# Mutations in a nanobody designed against a Bacillales response regulatory domain-containing protein

Target sequence: MYKVVIADDRSIVREGLHILLQSCGDYTVAGEAADGNEAIAQSLALAPDLLLTDLKMPGTSIIEGARSLKDTYPAMKIIILTAFDESEDIYRAIKAGVDGYLMKDTSPEVILSTIEDVMKGATCFQPKENSYDEPVLRRALL

Starting nanobody (VHH) sequence: QVQLVESGGGLVQVGGSLRLSCVVSGSVFNILLMGWYRQAPGKRREMVADIILGSIIDYAGSVKGRFTISRDNAKKTSYLQMNNVKPEDTGVYYCRLLSRYDYWGQGTQVTVSS

Modelled complex:
């Protein structure tokens, strides 16, 4: 049973994530946050196994907070759900040690499978577009 | 199985140069980060240099201007060129590759002597 903090400034999104996580018997929501400051404070206080968070929220940048959280709790997993993807956000998230980066319009099934993979130790980044010509990038990196 | 094998470490005099290599065996897709980290005795492992998403290069402030990270995709190899080395550069140097999984090499010792 993994403890989860969910963070998003929209209550309907937090409700949807709560329902999604409850559809699987492996997660319990330990806390909720509506802004970046609260997300970081609750994660420090509750020491969840997973922080599932929006990127764009009022307050402290979640990417900056992620570095601090990983320093304090190296085993904590951090997954960002974002409505919009900019290449600088992806870069900063990778540097901060974020474990997952998904678009909010990702299907519930893919969100759950990604959480499962991340909890098993995978790093899962799925930007909105393949802006790096993914087949070429994959060949060039191999 | 993906494996990272570092080579090129050893003894180098202050002000000298050394080139580290990291050969990647196995197939790796969607590489997010390829980099070099180091650990001195009694200290935490720290980033030295990395390449993010194949193009964005970052250096620790202490090595900027002296070290250069590069890669040869045909050889599946990452390099760290270390110039004008200082005693503070002494430590075990680790190759890192982050993709779906976070891969680390076994480390190679670099010792800077006067």
């Amino acid at each position: 049973m993994y403890k989860v903090v969910i963070a998003d400034d929209r209550s309907i999104v937090r409700e949807g994530l709560h329902i999604l996580l409850q559809s699987c018997g492996d997660y319990t929501v330990a806390g909720e946050a509506a802004d970046g400051n609260e997300a970081i404070a609750q994660s420090l206080a509750l020491a969840p196994d997973l922080l599932l968070t929006d990127l764009k929220m009022p307050g402290t940048s979640i990417i900056e907070g992620a570095r601090s959280l990983k320093d304090t709790y190296p085993a904590m997993k951090i997954i960002i759900l974002t409505a919009f993807d900019e290449s600088e956000d992806i870069y900063r998230a990778i540097k901060a040690g974020v474990d997952g980066y998904l678009m909010k319009d990702t299907s519930p099934e893919v969100i759950l499978s990604t959480i499962e993979d991340v909890m098993k130790g995978a790093t899962c980044f799925q930007p909105k577009e393949n802006s790096y010509d993914e087949p070429v990038l994959r060949r060039a990196l191999l | 199985q993906v494996q990272l094998v570092e080579s090129g470490g050893g003894l180098v005099q202050v002000g000298g140069s050394l080139r580290l290599s990291c050969v990647v065996s196995g197939s790796v897709f969607n590489i997010l980060l390829m980099g070099w980290y180091r650990q001195a005795p009694g200290k935490r492992r720290e980033m030295v240099a990395d390449i993010i998403l194949g193009s964005i290069i970052d250096y620790a402030g202490s090595v900027k201007g002296r070290f250069t990270i590069s890669r040869d995709n045909a050889k599946k190899t990452s390099y760290l060129q270390m110039n004008n080395v200082k005693p503070e550069d002494t430590g075990v140097y680790y190759c890192r590759l982050l993709s779906r999984y976070d891969y680390w090499g076994q480390g190679t010792q670099v010792t800077v002597s006067s």

The target was a response regulatory domain-containing protein from Bacillales. All structures and binding effects described here were computed, and none is an experimental measurement. Residues are numbered sequentially along each chain, not by an antibody scheme.

The site combined helix and loop surfaces. On the helical side, binder Leu32 and Leu33 (CDR1) and Ile52 and Leu53 (CDR2) gathered around target Ile94. Leu32 also reached target Phe125, binder Ile56 lay against target Tyr91, and binder Asp50 and Asp58 formed salt bridges with target Lys95. CDR3 met target Asp117 and the loop from Gly121 to Thr123. Each design was compared with the working design, the best so far, which at first was the starting nanobody.

## 1. N30L + Y101K

Binder Asn30 in CDR1 had no stable contact with the target, while Tyr101 in CDR3 rested against target Gly121 and Ala122. Computed binding went down sharply, and the nanobody could not be placed reliably. Trading an aromatic ring for a charge may have cost packing against the loop, but the effects of the two mutations could not be separated.

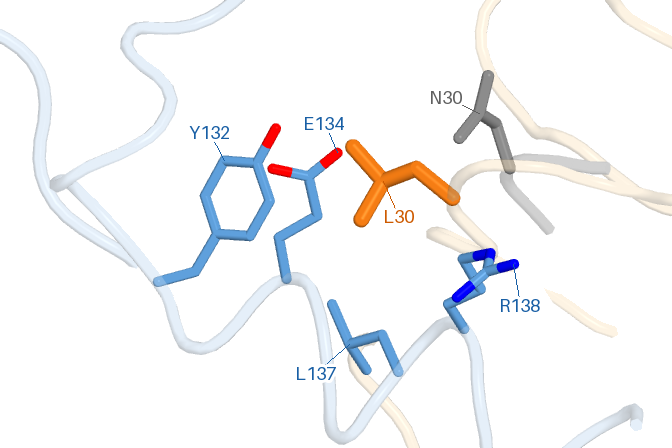
N30L near target Tyr132, Glu134, Leu137 and Arg138, with the old side chain in gray, the new one in orange and target residues in blue. Here and below, any dashes link polar atoms that lie close in one sampled model; only those that persist from model to model count as bonds in the text.

## 2. S27L + L53S

In CDR1, Ser27 made no lasting target contact; in CDR2, Leu53 touched target Ile94. The pair came out far behind in the prediction, with no dependable binding geometry. A small polar serine would plausibly cover Ile94 less well than leucine, although S27L may also have contributed.

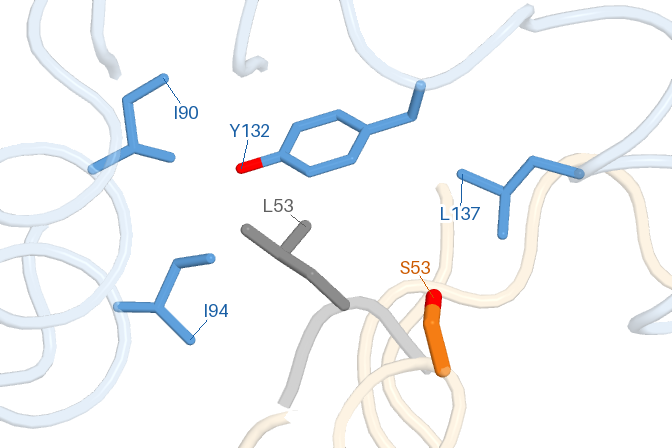
L53S overlaid on the working design's pose, near target Ile90, Ile94, Tyr132 and Leu137.

## 3. L32S

Leu32 in CDR1 lay against both Ile94 and Phe125 of the target. Its replacement by serine was computed to be strongly unfavorable, and the complex no longer had a well-defined arrangement. The leucine probably supplied a nonpolar link between these two hydrophobic side chains, which serine was too short and polar to maintain.

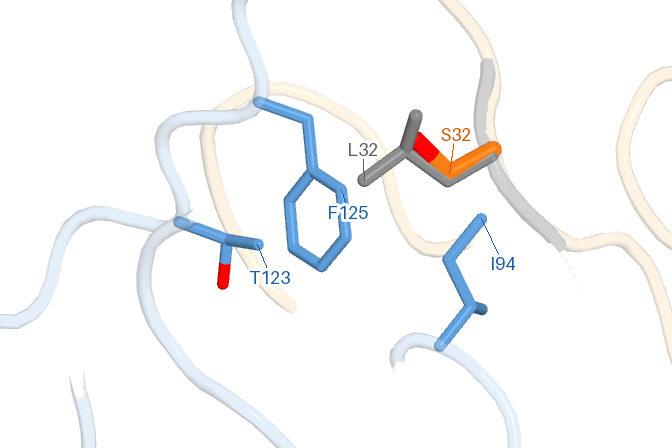
L32S overlaid on the working design's pose, beside target Ile94, Thr123 and Phe125.

## 4. L33E + D58E

Binder Leu33 contacted target Ile94, and Asp58 in CDR2 paired with target Lys95. With glutamate at both positions, computed binding fell steeply, and no reliable complex emerged. L33E put a charge next to a hydrophobic residue, where shedding water is costly, and D58E lengthened a salt-bridging side chain. Either or both could have been responsible.

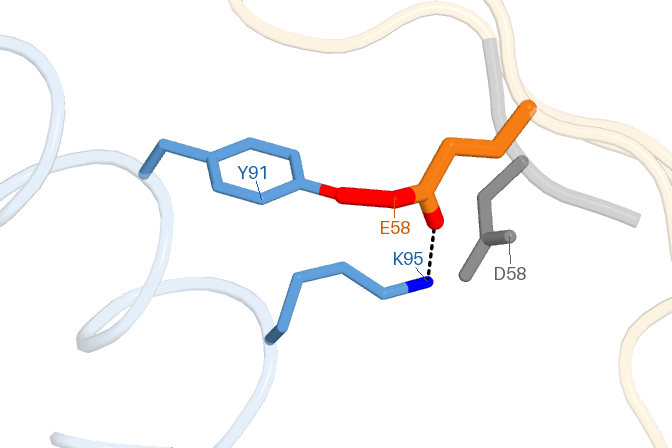
D58E with target Tyr91 and Lys95.

## 5. Y101V

This mutation replaced the CDR3 tyrosine that covered target Gly121 and Ala122. The design came out behind in the prediction. Val101 made no persistent target contact, and the nanobody changed position. Valine is nonpolar but apparently lacked the reach of a flat aromatic ring lying over these small loop residues.

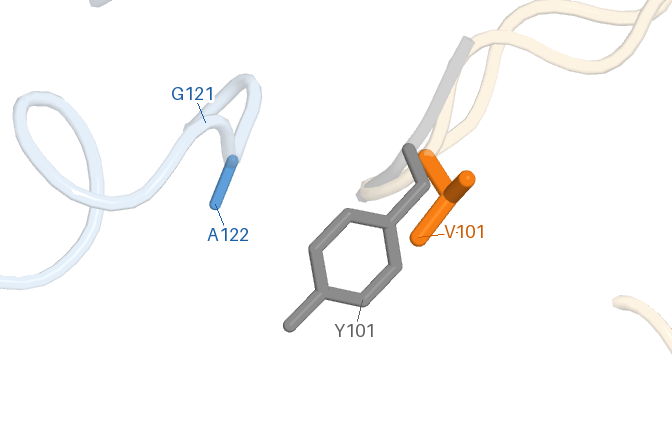
Y101V with target Gly121 and Ala122.

## 6. F29T + R100K

Phe29 in CDR1 had no consistent partner on the target. Arg100 in CDR3 formed a salt bridge with target Asp117, touched Ala122 and shared a backbone-to-backbone hydrogen bond with Thr123. Computed binding went up, and both mutations entered the working design.

Lys100 kept all of the arginine's interactions, Thr29 now touched target Leu141, and binder Val24 gained contact with target Leu142. The added packing near the target's C terminus may have helped, as may a better fit of lysine, but neither mutation was tested alone.

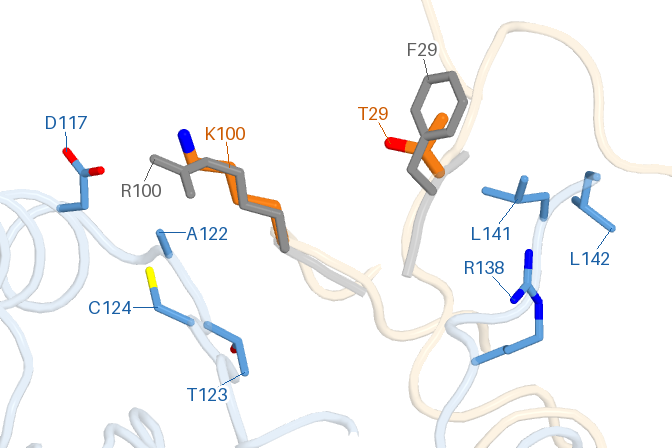
F29T + R100K with target Asp117, Ala122, Thr123, Leu141 and Leu142.

## 7. S99A

Ser99 in CDR3 only grazed target Thr123. Computed binding was essentially unchanged with alanine, and the mutation was not kept. Ala99 remained just as marginal, while the nanobody shifted so that binder Leu53 gained contact with target Tyr91 and framework Lys76 left target Leu142. The serine hydroxyl seemed to contribute little.

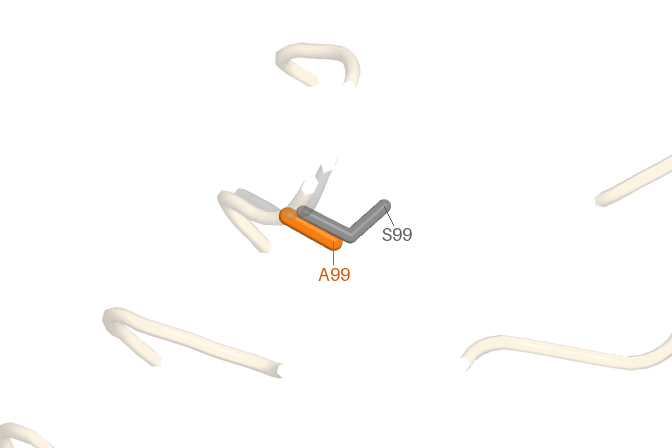
S99A, with no target residue near enough to be drawn.

## 8. I52V

Ile52 in CDR2 sat against Tyr91, Ile94 and Lys95 on the target helix. Shortening it by one carbon was computed to be favorable, and the working design became F29T + I52V + R100K.

Val52 still touched Tyr91 and Ile94 but no longer Lys95. The contacts of binder Val24 and Thr29 with target Leu142 and Leu141 also disappeared. These losses did not explain the gain, although the smaller branched side chain may have fitted the helix with less crowding.

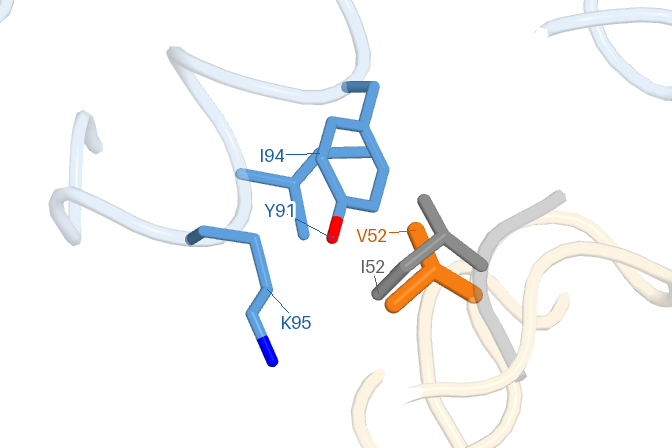
I52V with target Tyr91, Ile94 and Lys95.

## 9. L53K

In the updated working design, binder Leu53 nestled among target Ile90, Ile94 and Leu137. Lysine here came out far behind in the prediction. It still touched both isoleucines but lost Leu137, and the binder moved. Its hydrocarbon stem could apparently imitate part of the leucine, whereas its charged tip was probably a poor match for this nonpolar patch.

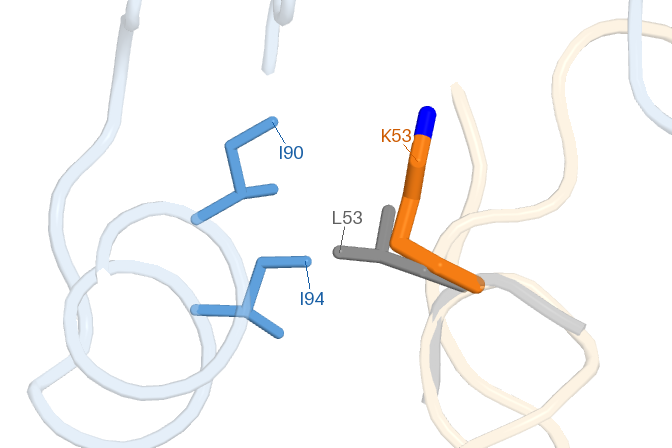
L53K beside target Ile90 and Ile94, with the previous binder overlaid on the new pose.

## 10. L53S + Y101L

These mutations replaced binder Leu53, which met target Ile90, Ile94 and Leu137, and binder Tyr101, which met target Gly121 and Ala122. The combination was computed to be highly unfavorable. In a shifted complex, Ser53 had no stable contact and Leu101 only brushed target Thr123. Lost packing on both the helical and loop sides was the likely cause, with each mutation's share unknown.

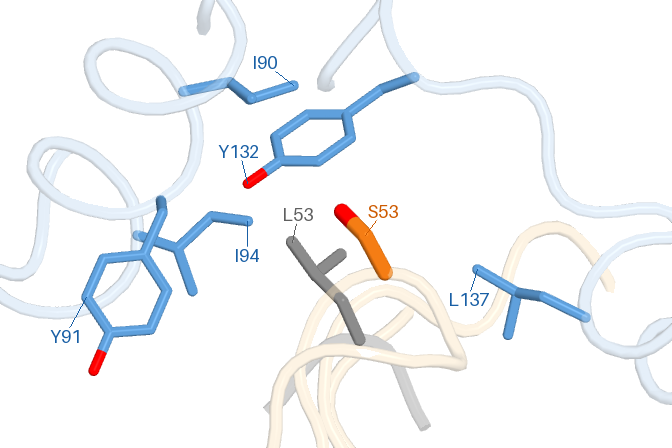
L53S with target Ile90, Tyr91, Ile94, Tyr132 and Leu137.

## 11. L98D

Leu98 in CDR3 leaned on target Thr123. Aspartate sent computed binding far down and left the nanobody's placement uncertain. The mutation removed nonpolar bulk and probably forced a carboxylate into a partly buried position without a compensating charge.

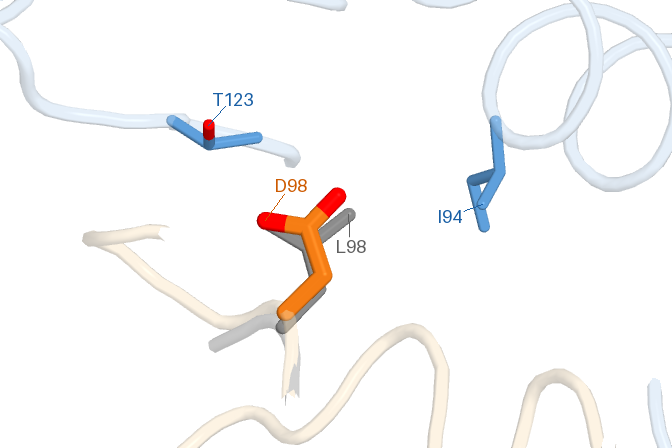
L98D overlaid on the working design's pose, near target Ile94 and Thr123.

## 12. L33R + L53F

Binder Leu33 and Leu53 both contacted target Ile94, and Leu53 also reached Ile90 and Leu137. The prediction put this design far behind the working design, without a trustworthy pose from which to read contacts. Arginine may have brought unwelcome charge near target Ile94 and Lys95, and phenylalanine may have been too bulky, but neither effect was isolated.

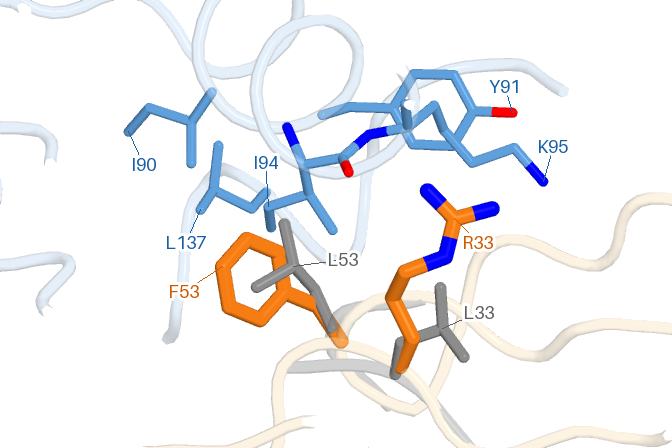
L33R + L53F overlaid on the working design's pose, with target Ile90, Tyr91, Ile94, Lys95 and Leu137.

## 13. L98T

Binder Leu98, the partner of target Thr123, was next changed to uncharged threonine. Computed binding dropped by a large margin. Thr98 made only glancing contact with Thr123, and the nanobody was displaced. Because both threonine and aspartate fared poorly, the loss of leucine's length and nonpolar surface was a likelier explanation than charge alone.

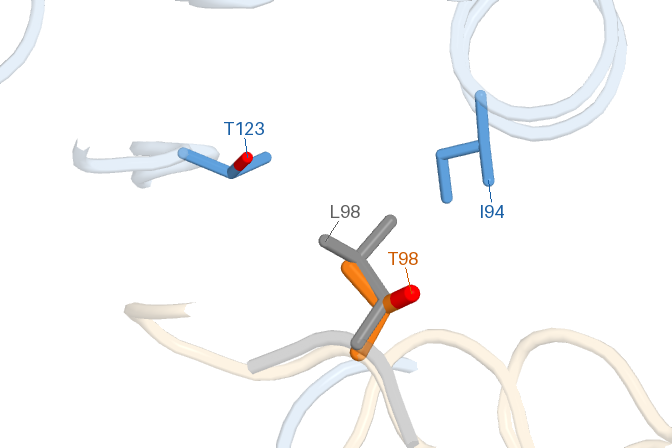
L98T with target Ile94 and Thr123.

## 14. D58E

Binder Asp58, salt-bridged to target Lys95, was changed to glutamate, this time on its own. The mutation was computed to be unfavorable. Glu58 preserved the bridge, and binder Val52 gained contact with Lys95, so the contacts did not account for the decline. The longer side chain may have held its charge in a less comfortable geometry.

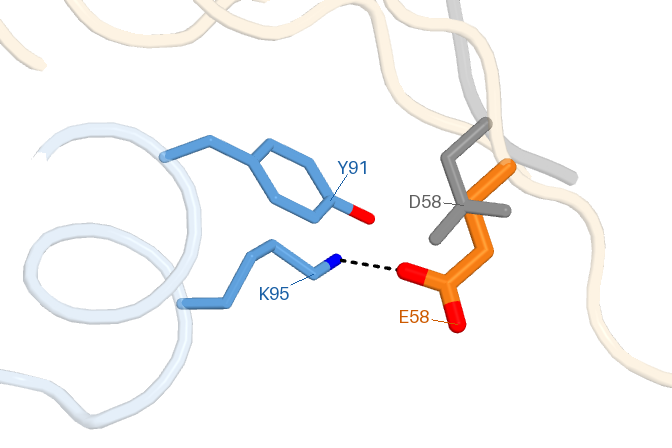
D58E beside target Tyr91 and Lys95.

## 15. I57V

Ile57 in CDR2 had only a faint contact with target Leu142. Valine came out about level in the prediction and was not carried forward. Val57 had no regular target contact, consistent with a peripheral position that tolerated a small trim.

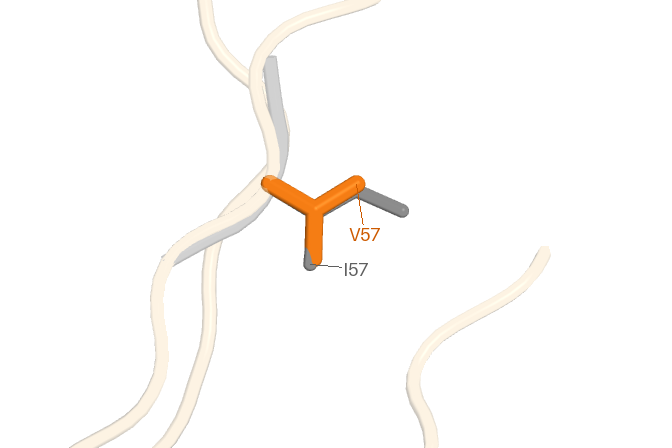
I57V with the previous binder overlaid on the new pose and no target residue close enough to show.

## 16. D58N

Asparagine kept the approximate size of binder Asp58 but removed the charge that paired with target Lys95. Computed binding went down greatly. Asn58 formed a hydrogen bond to target Tyr91 in place of the salt bridge, and the binder shifted. Its Leu33 lost target Ile94, its Lys100 lost the bridge to Asp117, and its Tyr101 lost Ala122.

Given the milder decline with D58E, the negative charge appeared to matter more than side-chain length, perhaps because it helped orient the whole nanobody.

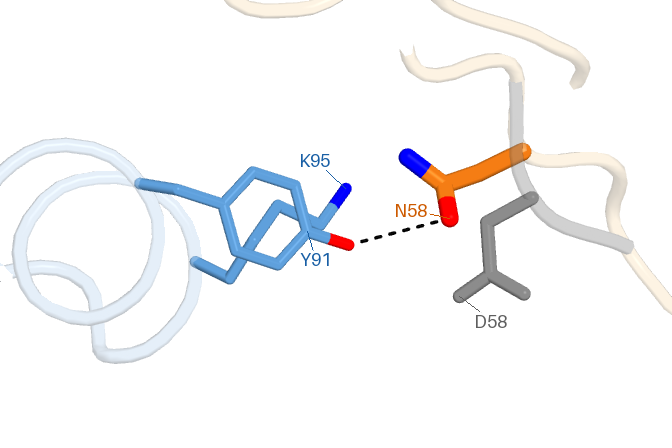
D58N with target Tyr91 and Lys95.

## 17. V52R + K100Q

Binder Val52 touched target Tyr91 and Ile94, while binder Lys100 engaged target Asp117, Ala122 and the Thr123 backbone. This pair was computed to be very unfavorable, and no credible arrangement was found. Arginine may have crowded the helix or repelled target Lys95, and neutral glutamine could not form a salt bridge with Asp117. Their separate effects remained unresolved.

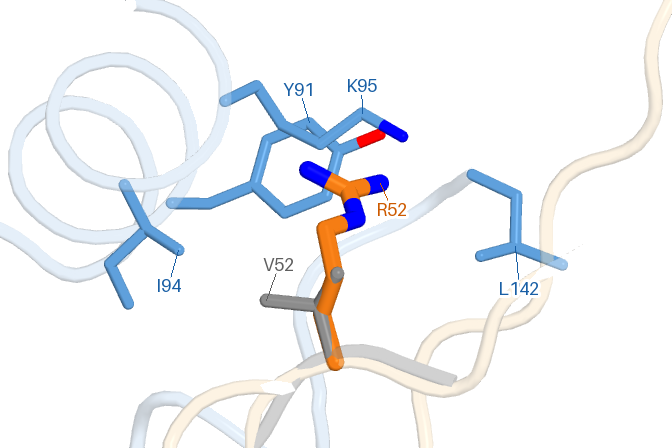
V52R overlaid on the working design's pose, with target Tyr91, Ile94, Lys95 and Leu142.

## 18. L53Y + K100W

Aromatic residues replaced binder Leu53, which contacted target Ile90, Ile94 and Leu137, and binder Lys100, which bridged to target Asp117 and lay along Ala122 and Thr123. The design finished far behind in the prediction, and its contacts could not be assigned reliably. Tryptophan removed the charge facing Asp117, and either ring may have been too large for its position.

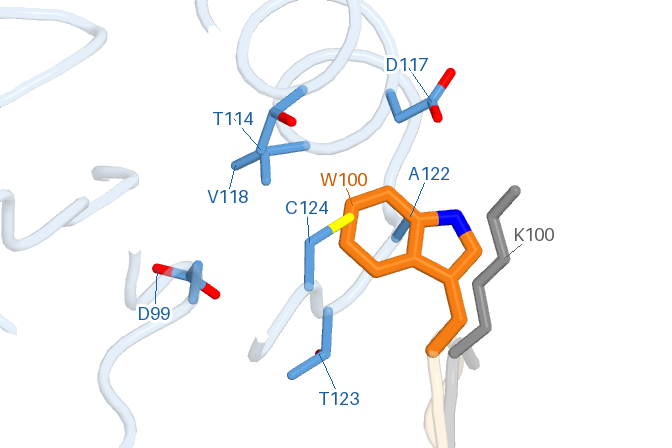
K100W overlaid on the working design's pose, near target Asp117, Val118, Ala122 and Thr123.

## The final design and what the target favored

The best design overall was design 8, which carried F29T + I52V + R100K. It came out far ahead of the starting nanobody in the prediction, and its interface was modelled with moderate confidence.

Final sequence: QVQLVESGGGLVQVGGSLRLSCVVSGSVTNILLMGWYRQAPGKRREMVADIVLGSIIDYAGSVKGRFTISRDNAKKTSYLQMNNVKPEDTGVYYCRLLSKYDYWGQGTQVTVSS

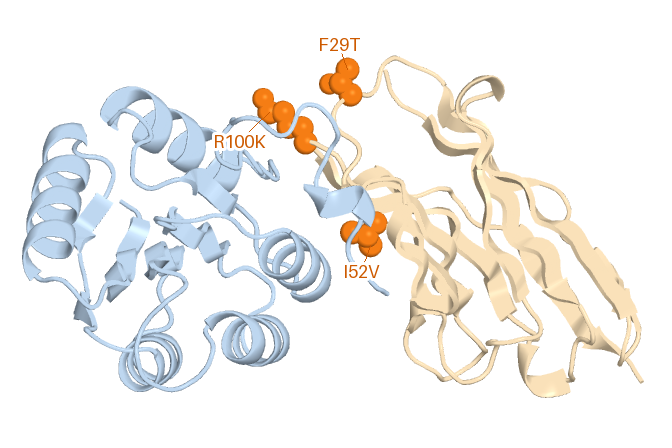
The final complex, with the target in pale blue, the binder in pale orange and the side chains of F29T + I52V + R100K as orange spheres.

The predictions favored aliphatic side chains around target Ile94: leucine at binder positions 32, 33 and 53, and valine over isoleucine at 52, with Ile56 against target Tyr91. Single mutations supported the choices at 32, 52 and 53, whereas Leu33 was changed only in pairs and Ile56 was never varied. Along the target loop, they favored leucine at binder position 98 against Thr123 and tyrosine at 101 over Gly121 and Ala122.

Complementary charges flanked this packing. Opposite target Lys95, binder position 58 was predicted to do best with aspartate, less well with glutamate and far worse with asparagine; binder Asp50 shared that lysine but was untested. Opposite target Asp117, both lysine and arginine at binder position 100 kept the salt bridge and the backbone hydrogen bond to Thr123, and lysine's computed advantage was seen only together with Thr29.

Small changes at binder positions 57 and 99 made little predicted difference. The predictions argued against putting polar or charged residues in place of the interface leucines, shrinking Tyr101 or neutralizing Asp58. On the weaker evidence of paired mutations, they also disfavored bulky residues at 52 and 53 and the loss of the positive charge at 100.